The binder covered a helical surface of a DUF1484 family protein from Burkholderiales, where leucine, alanine and valine side chains lay among acidic residues and arginines. The target sequence, possibly one domain of the protein, was: MEQKRKFVNQIVEMERLNRECAALIASAVSLDMGVPIERQQCRDSMRALRTLLVDMRTRSLQVEMYIAEYSDLTAASNDNIK

The starting design was an antibody Fv: VH: QVQLQESGPGLVKPSETLSLTCTVSGFNDSSQDEHWVRQAPGKGLEWLGVIDDDGYPHYNTPFTSRLTISVDTSKNQFSLKLSSVTAADTAVYYCARESYTNSTHWGQGTLVTVSS VL: EIVLTQSPDFQSVTPKEKVTITCRASQSLFLLIHWYQQKPDQSPKLLIKHTGGPMSGIPSRFSGSGSGTDFTLTINSLEAEDAATYYCQQELVYPLTFGQGTKLEIK

Predicted complex (target, then binder):
Amino acid sequence: MEQKRKFVNQIVEMERLNRECAALIASAVSLDMGVPIERQQCRDSMRALRTLLVDMRTRSLQVEMYIAEYSDLTAASNDNIK
Amino acid sequence: QVQLQESGPGLVKPSETLSLTCTVSGFNDSSQDEHWVRQAPGKGLEWLGVIDDDGYPHYNTPFTSRLTISVDTSKNQFSLKLSSVTAADTAVYYCARESYTNSTHWGQGTLVTVSS
Amino acid sequence: EIVLTQSPDFQSVTPKEKVTITCRASQSLFLLIHWYQQKPDQSPKLLIKHTGGPMSGIPSRFSGSGSGTDFTLTINSLEAEDAATYYCQQELVYPLTFGQGTKLEIK
Repeated sequence: MEQKRKFVNQIVEMERLNRECAALIASAVSLDMGVPIERQQCRDSMRALRTLLVDMRTRSLQVEMYIAEYSDLTAASNDNIK
Repeated sequence: QVQLQESGPGLVKPSETLSLTCTVSGFNDSSQDEHWVRQAPGKGLEWLGVIDDDGYPHYNTPFTSRLTISVDTSKNQFSLKLSSVTAADTAVYYCARESYTNSTHWGQGTLVTVSS
Repeated sequence: EIVLTQSPDFQSVTPKEKVTITCRASQSLFLLIHWYQQKPDQSPKLLIKHTGGPMSGIPSRFSGSGSGTDFTLTINSLEAEDAATYYCQQELVYPLTFGQGTKLEIK
């Protein structure tokens, strides 16, 4: 129960991060690279995007660890039946 | 485990250059952003600047004419130089590292006093 | 430059109570916010990146929430060891900036 709650919480946070990544990308689509100020804004947005992607990657790895722990517990229980 | 340690003179005379080194030790990944942050006695945290692993520094606006951050990859060291110091530059100086693996490490901090 | 304004500046709190610290940004942060704890004579300690639960090794009573320009750090059941100064920090744009800090003391 505790691990299932941690698993779901991480997925919810990844959904929120993904929405912000999409918003950062969308804000960059309209920028004109020929205008120095807008070029800098794009640079800032891409750095911010990278930061959020690192966080999403970290959370995805944590979810994989939770899944591996759960699969090991269920496999061990089933082996006793065989 | 990664450790950061600031080193340098604790006392600097006005108008001179404050020079600090951050030494990184322990097992580490290859990607890092190295930050310098300071805190005047009894005050809040003030971000001074960063240098990334490509060697590109970014400085806080009030410090752009006085601050130099550099890296020496052969020694795993990052340095801060702040020129033309005054009593207002008296603070605890911290180095901090943010890695690609989403880890963040801070040094213990070193007090630098600017006094004649 | 993004200004972060924390509220309150100071709070004296009874153990076991819920504590809420807010951080308001002068523009949207797109969740690019960190929360730090600093005890006297110690380095800042990262509590939360962005939102949700705390970093590894941080007690689960700490959580972060918010979006856009308004963010909250919550301590669900305050313990004596939580007496410290708390800072929010934005990571959206250089220069990186901190809030002015919120000092928590135990009654």

Binder residues are marked HC (heavy chain) or LC (light chain) and numbered sequentially along each chain; unmarked residues belong to the target. All structures and effects on binding were computed rather than measured, and are at best plausible estimates.

Initially, HC Y100 and HC N102 in CDR-H3 rested against V54, the latter also reaching T58. In CDR-L1, LC F30 covered A23 and L24, LC L31 lay against R16, L17 and E20, and LC L32 met A48, T51 and L52. In CDR-L2, LC H50 contacted L52 and hydrogen-bonded to D55, while LC T51 bonded to E13 and R59. Framework residue LC G66 made a backbone hydrogen bond with R16. In CDR-L3, LC L92 made another with R47, LC V93 contacted D44, and LC Y94 lay against R47.

Each candidate was made from and compared with the reference, the best design up to that point. Substitutions were carried forward only when a candidate became the reference.

## Candidate 1

LC F30S was predicted to be harmless, and the reference stayed unchanged. Serine gave up the ring's packing against A23 and L24 and only grazed E20, L24 and L52, while LC E91 gained a backbone hydrogen bond to R47. Either the ring contributed little or the new bond offset its loss.

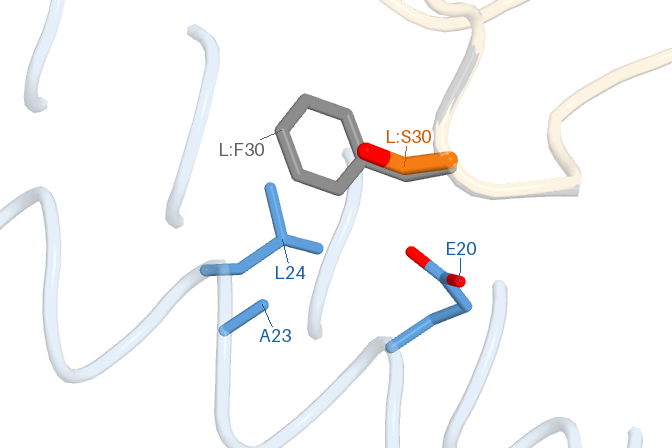
LC F30S is shown near E20, A23 and L24, with the old side chain gray, the new one orange and target residues blue. Dashes in these pictures mark polar contacts in a single prediction; a bond that most other predictions lack is treated as absent in the text.

## Candidate 2

With LC L31Y and LC L92Y, the modelled interface deteriorated. The leucines had contacted R16, L17, E20 and R47, but the tyrosines could not be placed reliably, and neither could be blamed individually.

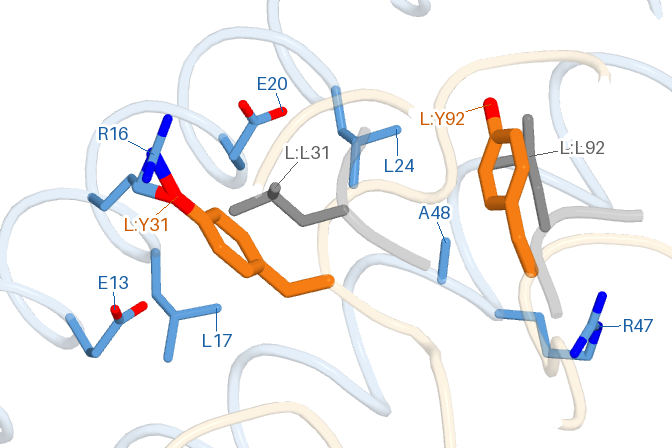
LC L31Y and LC L92Y are shown with target residues including R16, E20 and R47.

## Candidate 3

HC Y100H with HC T101A had a neutral predicted effect and was not retained. Histidine only brushed V54, where tyrosine had packed, and alanine remained as marginal to T58 as threonine had been. Neither original side chain appeared essential.

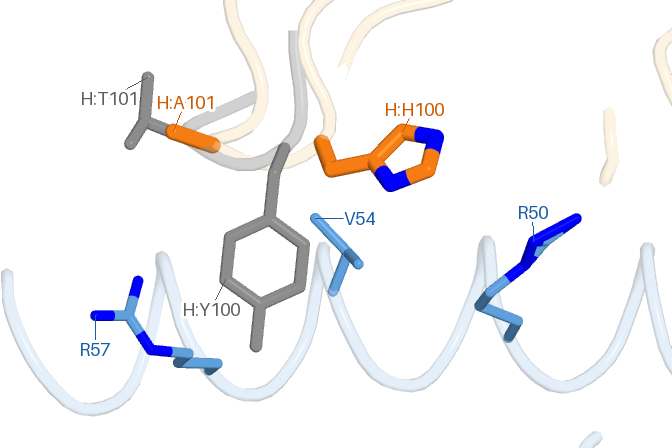
HC Y100H and HC T101A appear beside target R50, V54 and R57.

## Candidate 4

LC G52E, in CDR-L2, was predicted to weaken binding. Glycine had lightly touched E13, so an added carboxylate may have been repelled, although no dependable structure was available to confirm this.

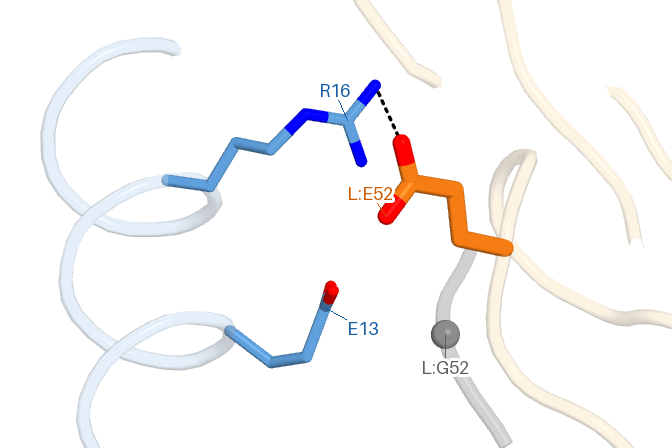
LC G52E is drawn with target E13 and R16.

## Candidate 5

With LC H50N and LC L92Y, the modelled interface improved greatly, and this candidate became the reference. Asparagine kept the contact with L52 and the hydrogen bond to D55, adding a backbone bond to R16. Tyrosine preserved the backbone bond to R47, while also packing against D44 and A48 and hydrogen-bonding to S45.

Elsewhere, HC N102 gained packing and a hydrogen bond with D55. LC T51 exchanged its bonds to E13 and R59 for a backbone bond to R16, and LC G66 lost its bond to R16. A compact amide plausibly suited D55 while the ring covered more helix. Because LC L92Y had also appeared in the unfavorable candidate 2, it did not guarantee improvement, and the credit belonged to the pair.

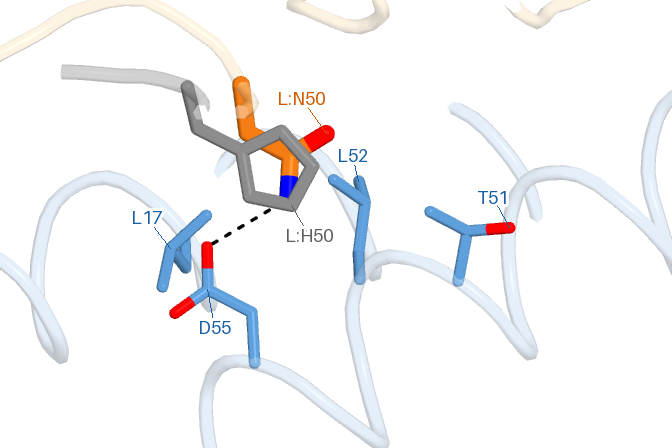
LC H50N is shown among target L17, T51, L52 and D55.

## Candidate 6

The predicted effect of HC Q32Y with HC N102M was negative. In CDR-H1, tyrosine packed against R50, whereas glutamine had skimmed T51 and V54. Methionine still lay against D55 and T58 but lost the V54 contact and could not donate asparagine's hydrogen bond to D55, a plausible cost. A backbone bond from LC G53 to E13 also disappeared.

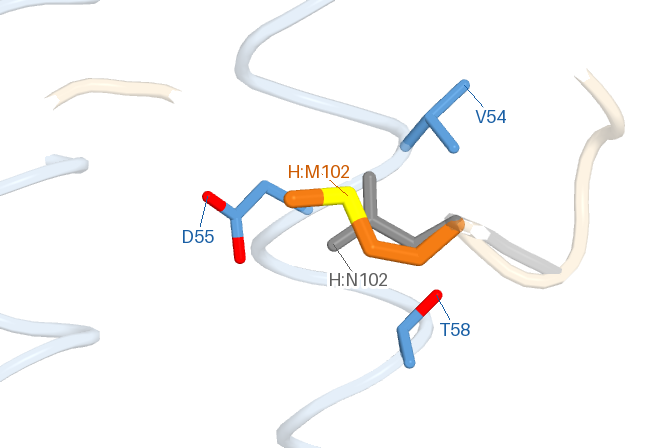
HC N102M appears with target V54, D55 and T58.

## Candidate 7

LC F30Y left predicted binding about the same and was not carried forward. Tyrosine covered A23 and L24, where phenylalanine in this reference covered only L24, but LC Y92 lost its hydrogen bond to S45. The changes may have cancelled.

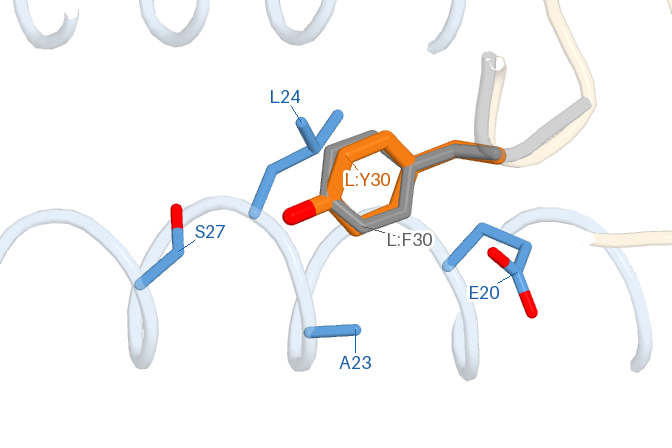
LC F30Y is drawn beside target E20, A23, L24 and S27.

## Candidate 8

Together, HC N102F and LC Y92F were predicted to be very harmful. They removed the groups that had hydrogen-bonded to D55 and S45, and no credible binding arrangement emerged. Since candidate 7 had tolerated losing the S45 bond, suspicion fell more on HC N102F, though it was not tested alone.

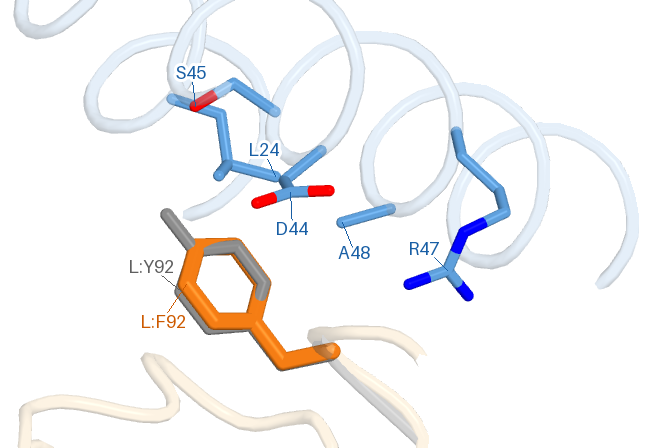
LC Y92F is shown with target L24, D44, S45, R47 and A48.

## Candidate 9

HC Y100D was predicted to be harmless, without displacing the reference. Packing against V54 gave way to glancing contacts with V54 and R57. As with histidine earlier, the tyrosine ring seemed dispensable.

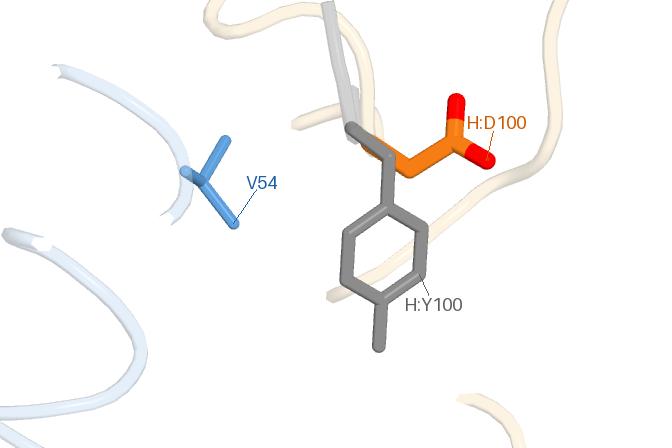
HC Y100D appears next to target V54.

## Candidate 10

After HC Q32W, the modelled interface deteriorated sharply. Glutamine had scarcely reached T51 and V54, and tryptophan's placement was uncertain. Its bulk may have been hard to accommodate, consistent with the unfavorable candidate that carried tyrosine here.

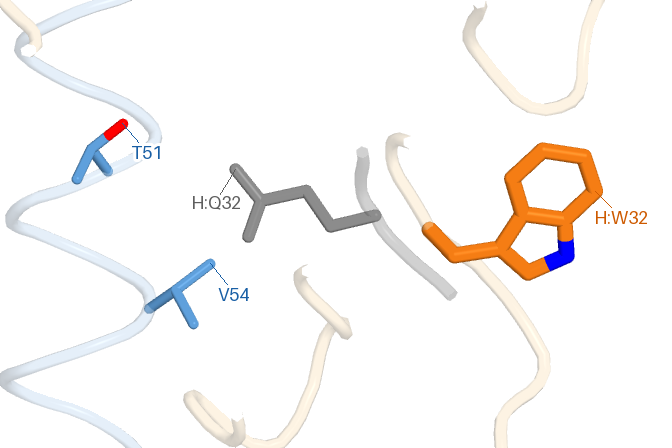
HC Q32W is drawn with target T51 and V54.

## Candidate 11

LC F30M with LC N50D was predicted to weaken binding greatly, and the complex could not be modelled with confidence. Phenylalanine had covered L24, but its position had tolerated serine and tyrosine. The likelier cause was therefore aspartate, which replaced a hydrogen-bond donor to D55 with a like charge.

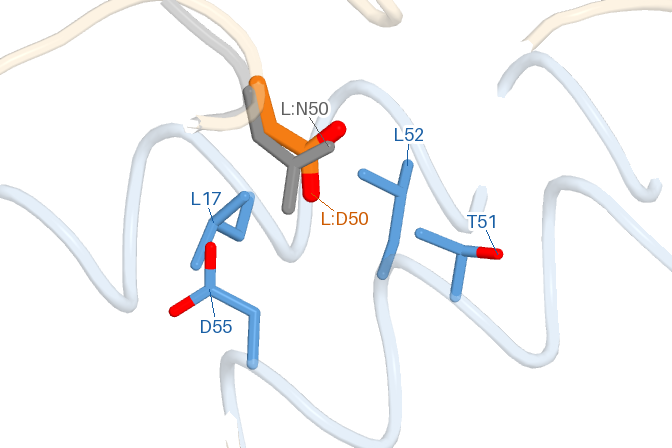
LC N50D, laid onto the earlier design's pose, is shown with target L17, T51, L52 and D55.

## Candidate 12

Combining HC S99P and LC V93A had a strongly negative predicted effect. Serine had only grazed V54, while valine had rested against D44. Proline may have distorted CDR-H3, or alanine may have been too short, but the structure was too uncertain to decide.

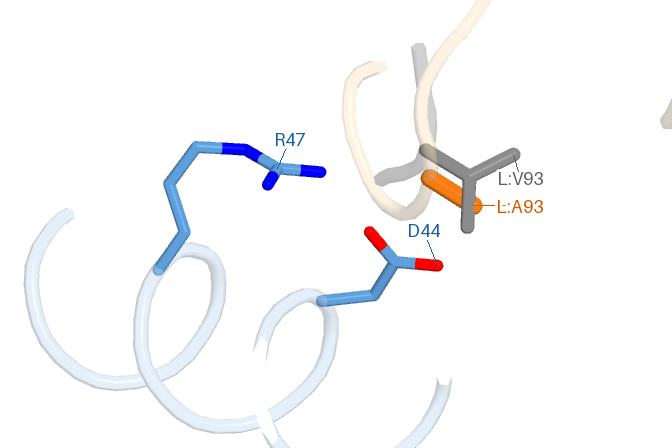
LC V93A appears beside target D44 and R47.

## Candidate 13

HC N102T alone was predicted to be severely harmful. Asparagine had contacted V54, D55 and T58 and hydrogen-bonded to D55; threonine had no reliable placement. Polarity was apparently insufficient, perhaps because the shorter, branched side chain could not reach D55.

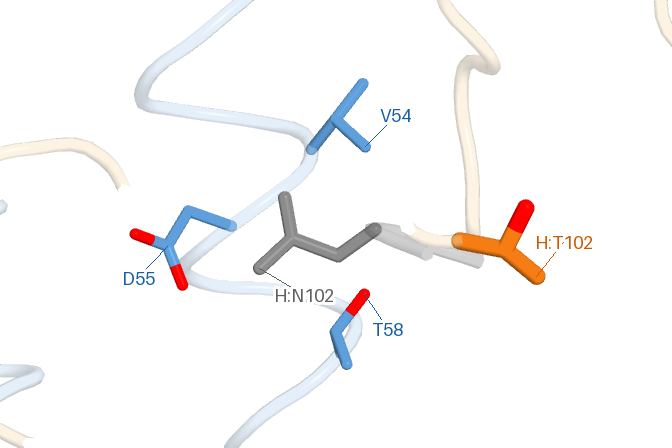
HC N102T is shown against target V54, D55 and T58.

## Candidate 14

LC L31V was predicted to strengthen binding, and this candidate became the reference. Leucine had lain against R16, L17 and E20, whereas valine contacted E20 and L52. Framework residue LC S67 gained a hydrogen bond to E20, and LC G53 lost its backbone bond to E13. The smaller hydrophobic side chain may have let the light chain settle closer, which would also fit the poorer result with tyrosine here in candidate 2.

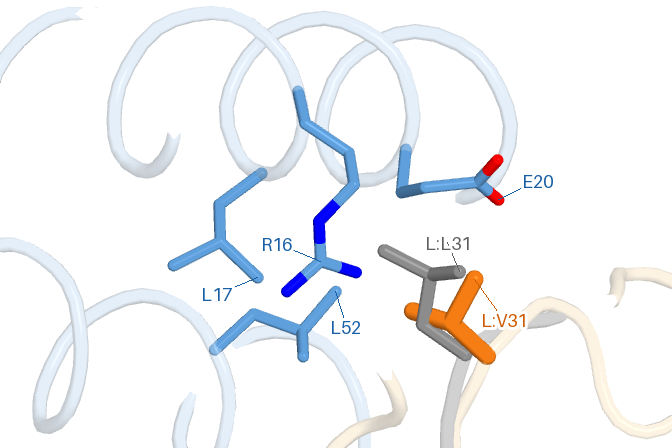
LC L31V is drawn among target R16, L17, E20 and L52.

## Candidate 15

With HC N102G and LC G52S, the modelled interface deteriorated greatly. Serine turned faint contacts with E13 and R16 into hydrogen bonds, and HC T101 gained a backbone bond to T58. However, HC G102 lost D55 and merely brushed V54 and T58. HC Y100 also lost its packing against V54, LC T51 its bond to R16, and LC S67 its bond to E20. The new bonds apparently could not compensate.

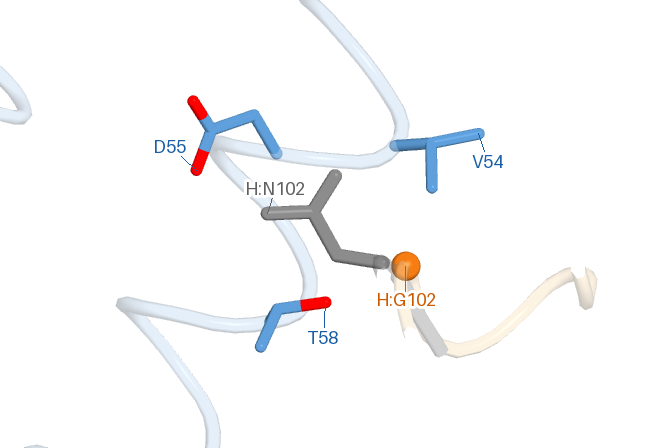
HC N102G appears with target V54, D55 and T58.

## Candidate 16

The predicted effect of HC Q32E with HC N102W was strongly negative. Glutamate made no lasting contact where glutamine had skimmed R50, T51 and V54. Tryptophan kept T58 but lost both packing and hydrogen bonding with D55, and LC Y92 no longer rested against D44. This again suggested, without isolating it, a dependence on D55.

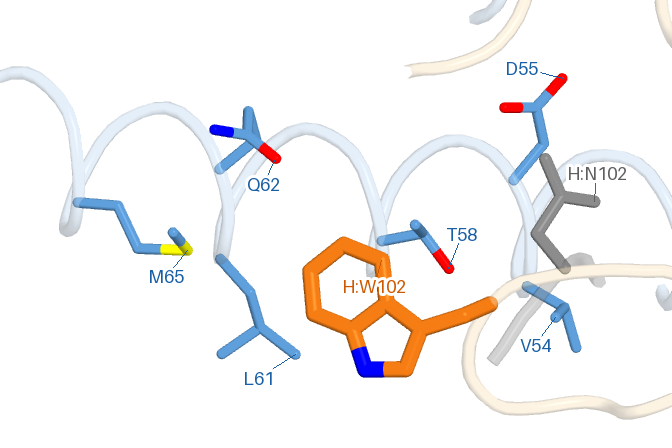
HC N102W is shown with target V54, D55, T58, L61, Q62 and M65.

## Candidate 17

LC V93D was predicted to weaken binding severely. Valine had packed against D44, so aspartate probably brought two negative charges together, although its own contacts could not be established.

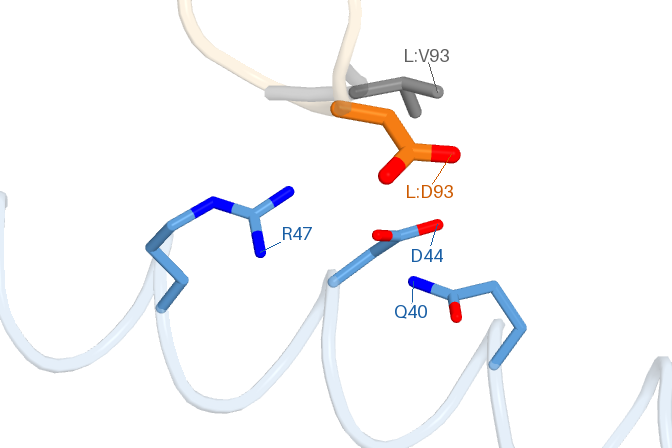
LC V93D, superimposed on the earlier design's pose, is drawn with target Q40, D44 and R47.

## The resulting design

Candidate 14 was the best overall, carrying LC L31V, LC H50N and LC L92Y: VH: QVQLQESGPGLVKPSETLSLTCTVSGFNDSSQDEHWVRQAPGKGLEWLGVIDDDGYPHYNTPFTSRLTISVDTSKNQFSLKLSSVTAADTAVYYCARESYTNSTHWGQGTLVTVSS VL: EIVLTQSPDFQSVTPKEKVTITCRASQSLFVLIHWYQQKPDQSPKLLIKNTGGPMSGIPSRFSGSGSGTDFTLTINSLEAEDAATYYCQQEYVYPLTFGQGTKLEIK

Its modelled interface was greatly improved over the start, although confidence in the structure was only moderate.

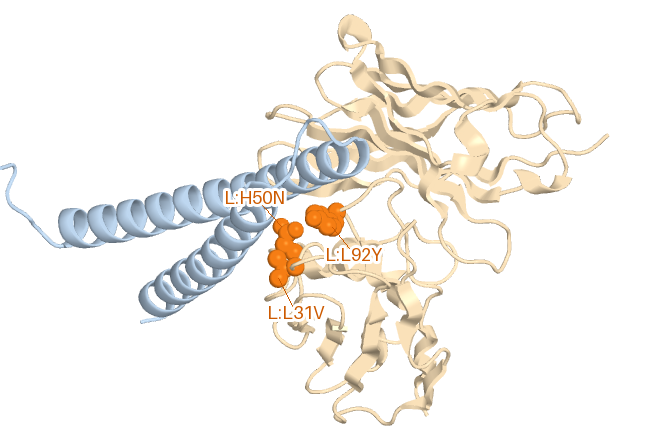
The whole final complex is shown with the target pale blue, the binder pale orange and the substituted side chains as orange spheres.

The predictions favored compact, neutral hydrogen-bond donors around D55, supplied by HC N102 and LC N50. Every candidate that replaced HC N102 fared worse, though only threonine was tested alone. They also favored a small hydrophobic residue at LC 31, against E20 and L52, and, in combination with LC N50, a tyrosine at LC 92 spanning L24, D44, S45, R47 and A48. LC V93 supplied uncharged packing against D44. LC L32 and LC Y94 provided further packing, and LC T51 and LC S67 hydrogen bonds, but these four were never varied.

LC 30 and HC 100 contacted the target yet tolerated quite different side chains. The predictions argued against large aromatics at HC 32 and, more tentatively, at LC 31. They also disfavored acidic residues facing the target's own carboxylates: at LC 52 beside E13, at LC 93 beside D44, and probably at LC 50 beside D55.